Binder Design Handout: A Two-Helix Minibinder Against a DUF6794 Domain Protein

The target is a DUF6794 domain-containing protein from Prevotellaceae; the chain used here may be one domain of a longer protein. The binder is a 78-residue minibinder with two helices. Structures and outcomes alike are computed by a prediction model; no assay measures any of them, so whether any design really binds is unknown.

Target sequence: MARCPKTAAEAFKRLDKRLSEGEKKAIRDAEDMVEFHFSLGLWIRNYWIHTGERENLESLLKDVGEPEFLIGDMASSAILDAYQKHLKE

The site on the target combines helix residues (Val34, Glu35, His37, Leu42, Asp73, Met74 and Ser77) with loop residues (Asp32, Phe38, Glu66, Pro67 and Phe69). It is a mixed surface: greasy and aromatic patches sit among several acids.

Starting binder sequence: MSEEEKKLLEIELRGLIDDQKRSIKMLKRLVKMYKEIKEENKELAKKIERIIKQLRRGIDLKKRLIKYLKKQIKKLNN

Predicted starting complex, target first:
Amino acid sequence: MARCPKTAAEAFKRLDKRLSEGEKKAIRDAEDMVEFHFSLGLWIRNYWIHTGERENLESLLKDVGEPEFLIGDMASSAILDAYQKHLKE
Amino acid sequence: MSEEEKKLLEIELRGLIDDQKRSIKMLKRLVKMYKEIKEENKELAKKIERIIKQLRRGIDLKKRLIKYLKKQIKKLNN
């Protein structure tokens, strides 16, 4: 099974399941998602981005509004920003 | 514990600062190249422009990360 989700909906579903309500509140309220770069962001890089599943990652990034290839830090940053928006809805 | 955490943050911060210096140097070289070839080779200029855009985004992210790590290290000193 592919480790990297292909869509924002699947990615957010996995994050919603993984994170506590307190962690979600912290993300929702954060002024800048860089505070999560070395925690959730690192997990995203290790489990989704650095997996070699380039087609899945490209699909996910397009779905969160990044149609061009992104490097690891930029990719996790984009996913974190999109997830924060998801939690604010 | 607290001292170990601070040391790890300082190592990460140093790495980010060094990487940022290299990125800014590369950006300056790419902008100069773009200006030199823009009117002669529009296809190559477009490719360089896309690389410049990505590099600027990475530089901006690292700027925010450096600021954040400096703040966290300052908190550990208090």

In the starting model, helix 2 of the binder does most of the work. Its Arg57 forms a salt bridge with target Glu66 and touches Met74, while its Arg64 forms one with target Asp32 and also meets Val34. Leu61 lies against Asp73, Met74 and Ser77; Leu65 against Val34 and His37; Tyr68 against Val34 and Glu35; Leu69 against Phe38. From helix 1, Glu12 also reaches Phe38.

Each mutant below is built on the incumbent, the best design so far, and compared with it. A swap is carried forward only if its mutant replaces the incumbent.

1. Can Gln54Val together with Arg64His, both on helix 2, be regarded as beneficial for engagement of the target?

Result: No, the pair is predicted to be detrimental, and the incumbent stays. In the incumbent, Gln54 only grazes target Phe69 and Leu70, whereas Arg64 pairs with Asp32 and covers Val34. In the mutant, neither new side chain is placed with confidence. Losing the arginine's charge partnership with Asp32 is a plausible cause, but the two swaps arrive together, so the blame cannot be assigned.

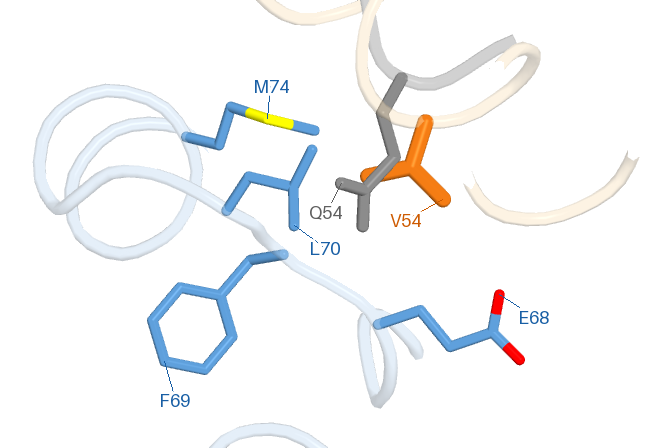
Close-up of Gln54Val, with the old side chain in gray, the new one in orange and target residues Glu68, Phe69, Leu70 and Met74 in blue. These views use one predicted model apiece and draw its polar contacts as dashes; the text follows the consensus of the predictions, so the two can differ.

2. What's the likely effect of Tyr68Ala, near the end of helix 2?

Result: Likely a large loss in binding, so the incumbent stays. Tyr68 lies against target Val34 and Glu35. Alanine keeps almost nothing of that side chain, and the model no longer positions the residue reliably. The probable reason is size: a single methyl group cannot replace the broad surface of a tyrosine.

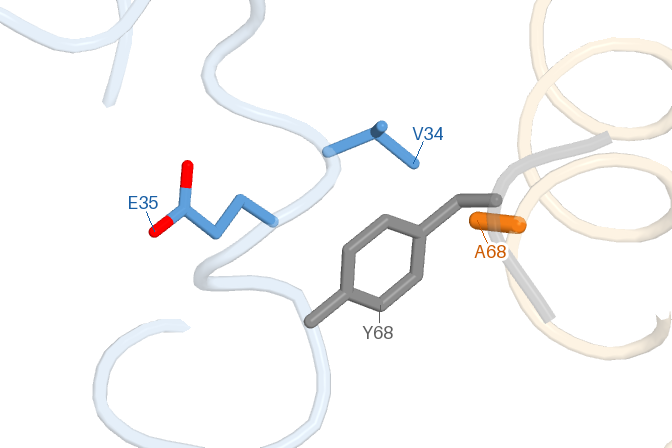
Close-up of Tyr68Ala beside target residues Val34 and Glu35.

3. Does the Gly58Met variant weaken or strengthen the association of the binder with the target?

Result: It weakens it, and by a wide margin in the prediction; the incumbent stays. Gly58 sits on helix 2 between Arg57 and Leu61, and it makes only slight contact with target Met74. Methionine could in principle add greasy contact there, yet no trustworthy placement emerges. Glycine has no side chain, so the likely problem is that a long one needs room this spot doesn't offer.

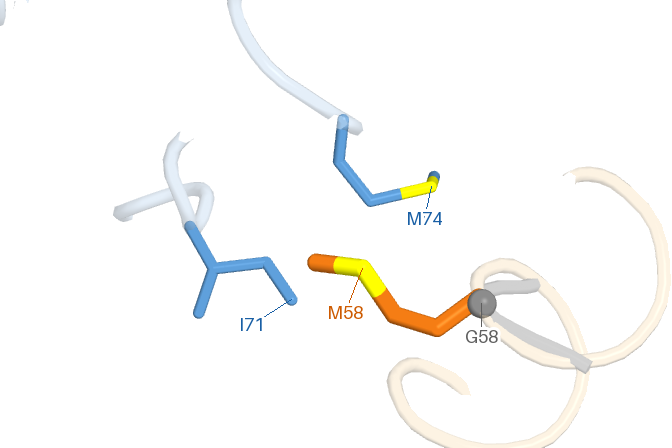
Close-up of Gly58Met, with the variant laid onto the earlier design's pose, near target residues Ile71 and Met74.

4. In the computational model, does the pair Leu16Thr and Arg57Gln tighten or loosen the complex with the target?

Result: It loosens the complex, and the incumbent stays. Leu16, on helix 1, merely brushes target Phe38. Arg57, on helix 2, has more to lose: a salt bridge with Glu66 and contact with Met74. Neither replacement is confidently placed. Glutamine is polar but uncharged, so it cannot restore the salt bridge, which may explain the loss; with two swaps made at once, that remains a suspicion.

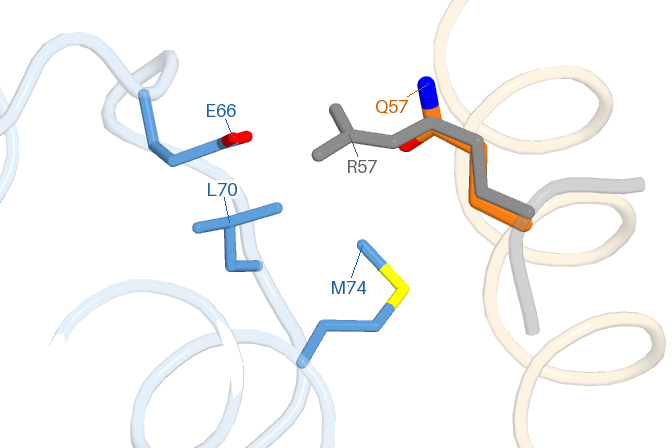
Close-up of Arg57Gln with target residues Glu66, Leu70 and Met74.

5. Can Leu61Gln, midway along the helix 2 interface, be regarded as beneficial for engagement of the target?

Result: No, it is predicted to be strongly detrimental, and the incumbent stays. Leu61 rests against target Asp73, Met74 and Ser77. Glutamine is similar in length but polar, and its position in the model cannot be relied on. The likely reason is that a polar side chain is a poor partner for the greasy Met74.

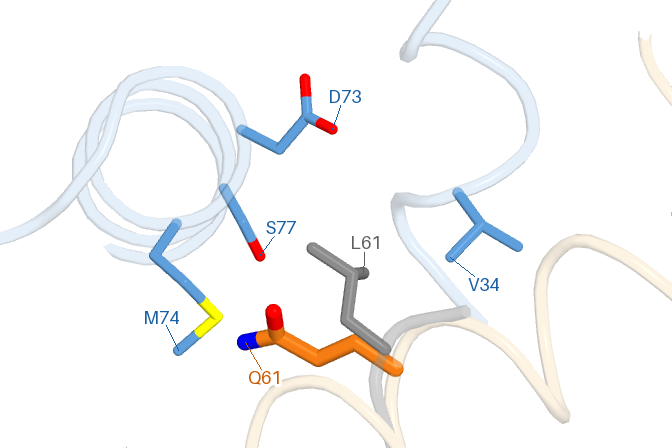
Close-up of Leu61Gln, with the variant laid onto the earlier design's pose, near target residues Val34, Asp73, Met74 and Ser77.

6. What's the likely effect of Glu12Arg plus Asp19Lys, both on helix 1?

Result: Likely a gain in binding. This mutant becomes the incumbent, and both swaps are carried forward. The contacts themselves say little: residue 12 touches target Phe38 before and after, and residue 19 has no lasting target contact in either model. Both swaps replace a negative charge with a positive one, which may suit a site containing Asp32, Glu35, Glu66 and Asp73. How much each contributes is unknown.

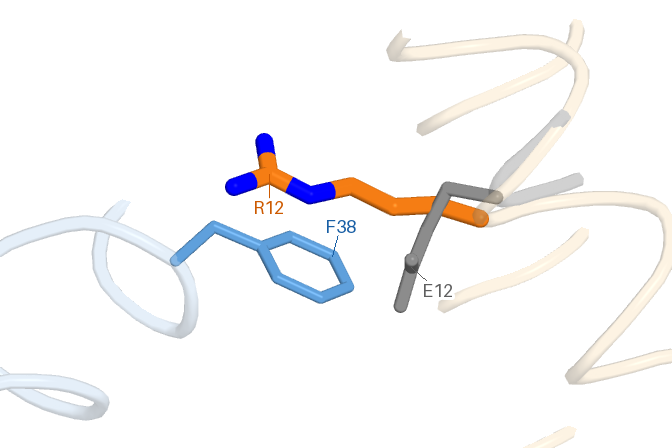
Close-up of Glu12Arg with target residue Phe38.

7. Does the Arg50Tyr variant weaken or strengthen the association of the binder with the target?

Result: It strengthens it, according to the prediction, so Tyr50 joins the incumbent. Arg50, toward the start of helix 2, does no more than skim target Glu68. Tyrosine instead settles against Phe69. One aromatic ring meeting another is a reasonable explanation for the gain, though the contact alone doesn't prove it.

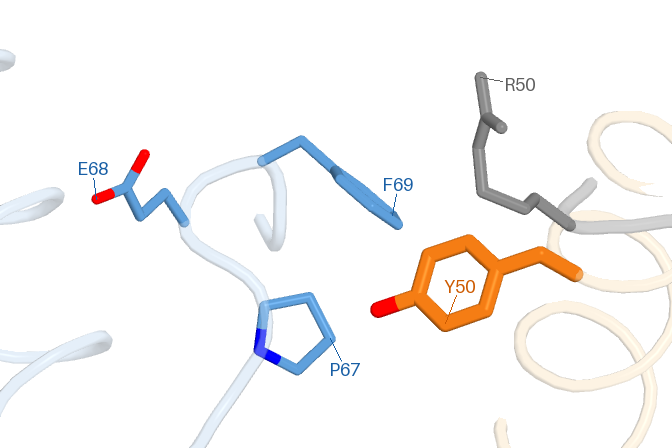
Close-up of Arg50Tyr with target residues Pro67, Glu68 and Phe69.

8. In the computational model, does the helix 2 pair Arg57His and Leu65Tyr tighten or loosen the complex with the target?

Result: It loosens the complex severely, and the incumbent stays. His57 still meets target Met74 and adds Leu70, but the salt bridge with Glu66 is gone. Tyr65 keeps the leucine's neighbors, Val34 and His37. Elsewhere, binder Arg64 gains a salt bridge with target Asp81 and binder Lys71 gains one with Glu31, while binder Leu69 leaves Phe38. Losing the arginine's charge partnership is a likely contributor, but the pair doesn't separate its cost from that of the larger residue at 65.

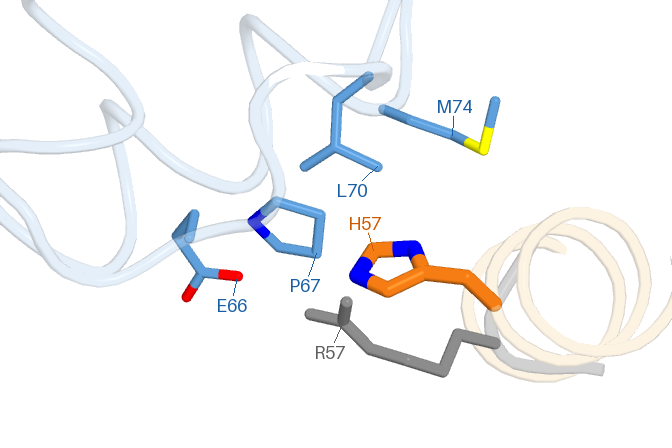
Close-up of Arg57His with target residues Glu66, Pro67, Leu70 and Met74.

9. Can Arg64Tyr, on helix 2, be regarded as beneficial for engagement of the target?

Result: No, it is predicted to be highly detrimental, and the incumbent stays. Arg64 pairs with target Asp32 and lies along Val34. Tyrosine offers bulk and an aromatic ring but no positive charge, and the model finds no dependable position for it. The probable lesson is that size cannot stand in for charge beside Asp32.

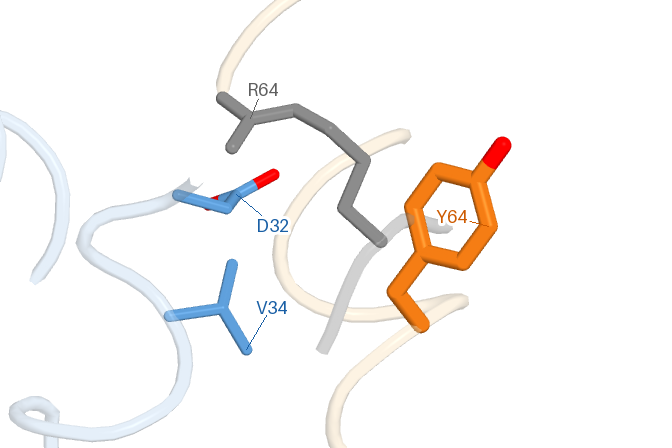
Close-up of Arg64Tyr with target residues Asp32 and Val34.

10. What's the likely effect of combining Glu40Val on helix 1 with Gln54Leu and Lys62Tyr on helix 2?

Result: Likely a gain in binding. The mutant becomes the incumbent, and all three swaps are carried forward. Gln54 already touches target Phe69; Leu54 keeps that and adds Pro67. Lys62 has no stable target contact, while Tyr62 lies against Asp73 and forms a hydrogen bond with it. Residue 40 stays clear of the target throughout, and the unchanged Leu16 now rests on Phe38. The added contacts at 54 and 62 plausibly help, but the three swaps are not tested apart.

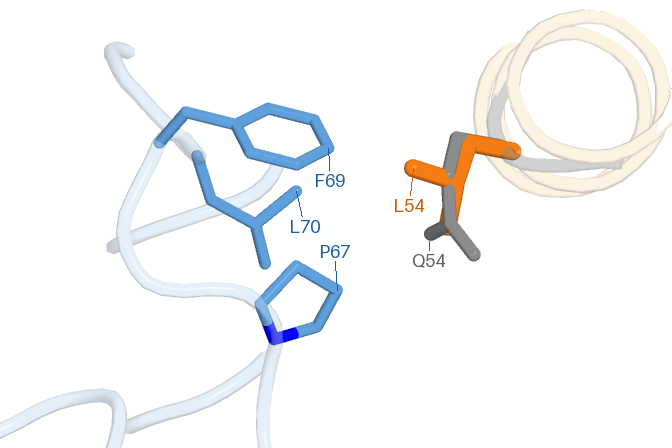
Close-up of Gln54Leu with target residues Pro67, Phe69 and Leu70.

11. Does the Leu16Gln and Ser23Asn variant, with both swaps on helix 1, weaken or strengthen the association of the binder with the target?

Result: It does neither, as far as the prediction can tell, and the incumbent stays. Gln16 still lies against target Phe38, just as Leu16 does. Residue 23 has no lasting target contact with either side chain. The retained contact with Phe38 fits the flat outcome.

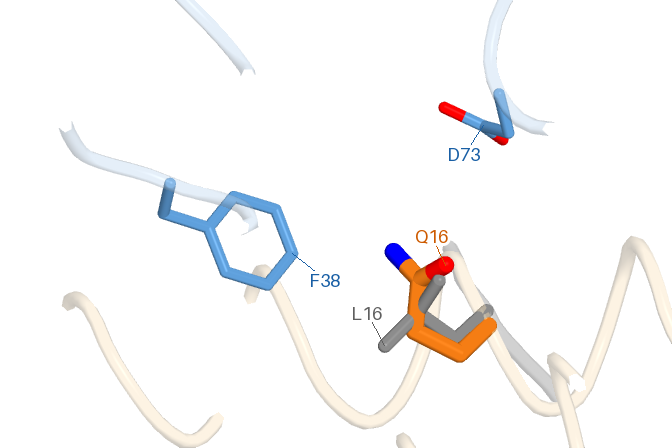
Close-up of Leu16Gln with target residues Phe38 and Asp73.

12. In the computational model, does Tyr50Arg, which restores the starting residue on helix 2, tighten or loosen the complex with the target?

Result: Neither; the predicted strength is essentially unchanged, and the incumbent keeps Tyr50. The arginine makes only marginal contact with target Phe69, where the tyrosine sits firmly. The contacts alone would suggest some loss, so they don't explain this result. Leu54 also touches Phe69 in this incumbent, which may make the tyrosine less necessary than before.

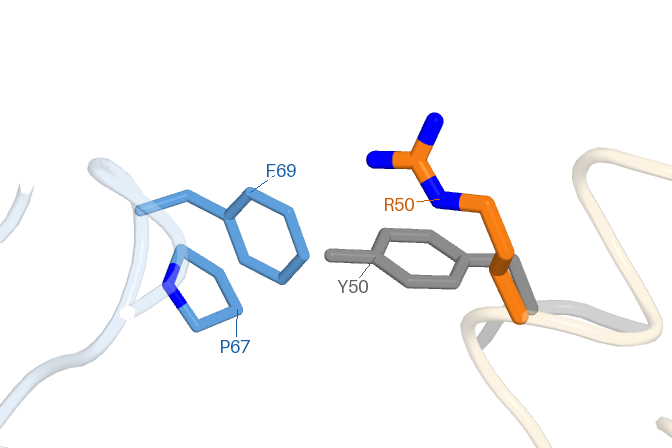
Close-up of Tyr50Arg with target residues Pro67 and Phe69.

13. Can Lys6Ile on helix 1, with Leu55His and Gly58Ala on helix 2, be regarded as beneficial for engagement of the target?

Result: No, the trio is predicted to be severely detrimental, and the incumbent stays. Residues 6 and 55 have no steady target contact in the incumbent, and Gly58 only skims Met74. None of the three replacements is placed with confidence. Even alanine's small side chain may be unwelcome at 58, in keeping with the Gly58Met result, but the trio cannot show which swap does the damage.

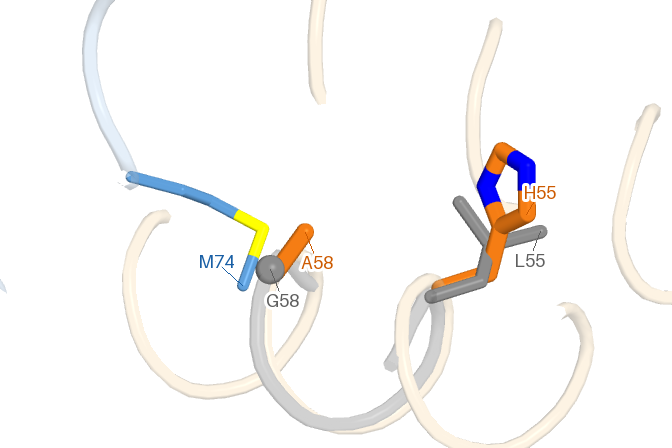
Close-up of Leu55His and Gly58Ala, with the variant laid onto the earlier design's pose, near target residue Met74.

14. What's the likely effect of Leu16Gln on its own?

Result: Likely no real change, so the incumbent stays. Gln16 again rests against target Phe38, as the leucine does. With no companion swap to cloud the reading, the model appears indifferent between these two side chains. Glutamine's similar length probably lets it cover the same ring.

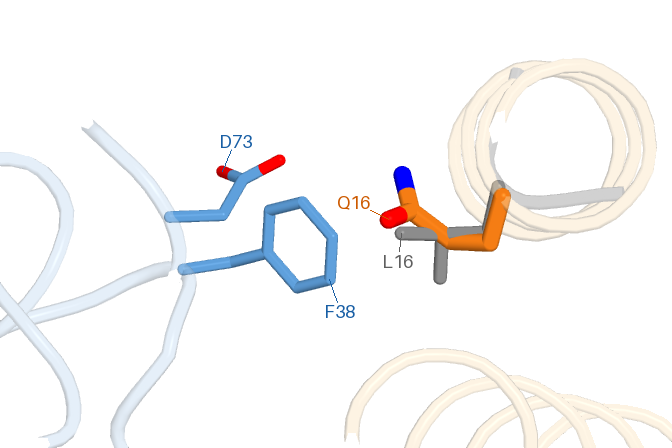
Close-up of Leu16Gln, tested alone, with target residues Phe38 and Asp73.

15. Does the helix 1 variant Lys6Ile, Leu9Asn and Ser23Asn weaken or strengthen the association of the binder with the target?

Result: It does neither in the prediction, and the incumbent stays. None of the three positions has a stable target contact before or after. That absence is probably why the swaps matter so little, even though they change charge and polarity.

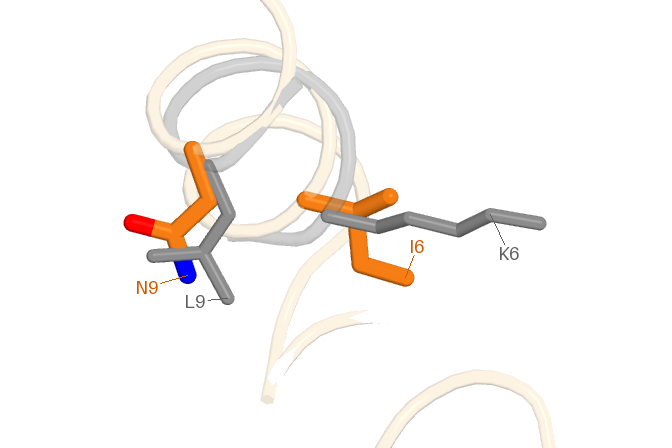
Close-up of Lys6Ile and Leu9Asn, with no target residue close enough to be drawn.

16. In the computational model, do Leu9Asn and Arg22Phe on helix 1, with Leu55His on helix 2, tighten or loosen the complex with the target?

Result: They loosen the complex, and the incumbent stays. None of the swapped residues touches the target steadily, yet the interface shifts around them. Tyr50 leaves target Phe69, Leu54 leaves Pro67 and Arg57 leaves Met74, while Tyr62 gains Ile71. Leu9Asn is also part of the neutral mutant 15, so suspicion falls on the other two. Trading a greasy leucine for a polar histidine at 55 may disturb the binder itself, but this mutant doesn't isolate it.

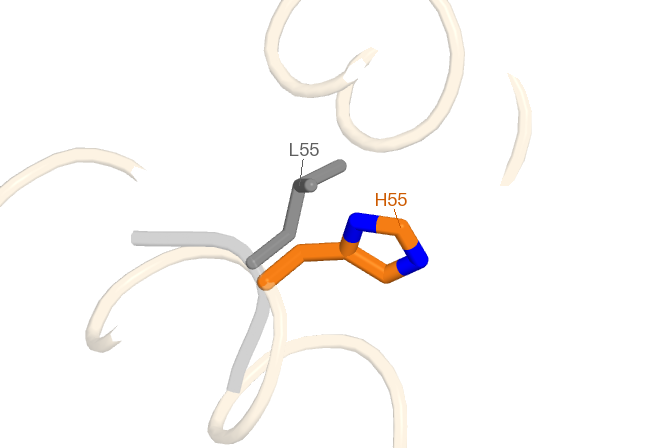
Close-up of Leu55His, with no target residue close enough to be drawn.

The overall best design is therefore the mutant from paragraph 10. It differs from the start by Glu12Arg, Asp19Lys, Glu40Val, Arg50Tyr, Gln54Leu and Lys62Tyr, and it is predicted to be far better than the start. Its modelled interface is confident, and it includes a salt bridge between binder Lys19 and target Asp73.

Final binder sequence: MSEEEKKLLEIRLRGLIDKQKRSIKMLKRLVKMYKEIKEVNKELAKKIEYIIKLLRRGIDLYKRLIKYLKKQIKKLNN

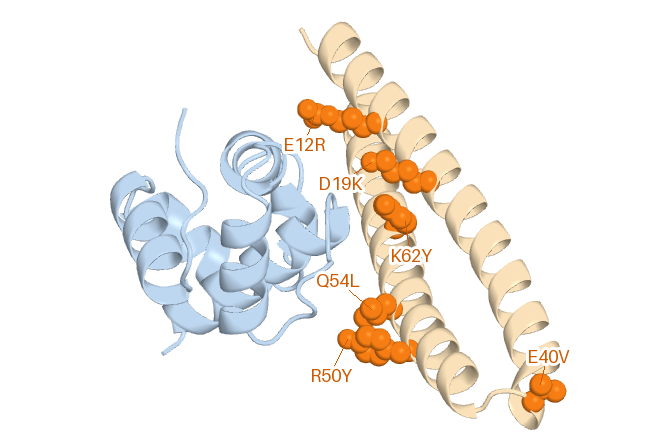
The whole final complex, with the target in pale blue, the binder in pale orange and the side chains that differ from the start as orange spheres.

What this target wants from a binder

The predictions favor a helix 2 that alternates greasy and positively charged contacts. Arg64 is the clearest charged position: tyrosine alone is costly, and histidine also loses in a pair, so keep an arginine facing target Asp32. Arg57, facing Glu66 and Met74, looks similar, although both of its replacements are tested alongside other swaps.

Leu61 should stay greasy against Met74, and Tyr68 should stay large against Val34 and Glu35. Leu65 is best left alone, since its only replacement comes in a losing pair. Gly58 is best kept as glycine: methionine fails alone, and alanine fails in company.

Near target Pro67 and Phe69, leucine at 54 belongs to a winning combination, as does tyrosine at 62 beside Asp73. Tyrosine at 50 helps when introduced, but going back to arginine later costs nothing clear, so treat it as optional. On helix 1, positive charge at 12 and 19 is favored as a pair, and residue 16 accepts leucine or glutamine against Phe38.

Finally, a residue that doesn't touch the target isn't automatically free to change. Positions 6, 9 and 23 tolerate the swaps tried together in mutant 15, but Leu55His appears in two losing combinations and is best avoided until it is tested alone.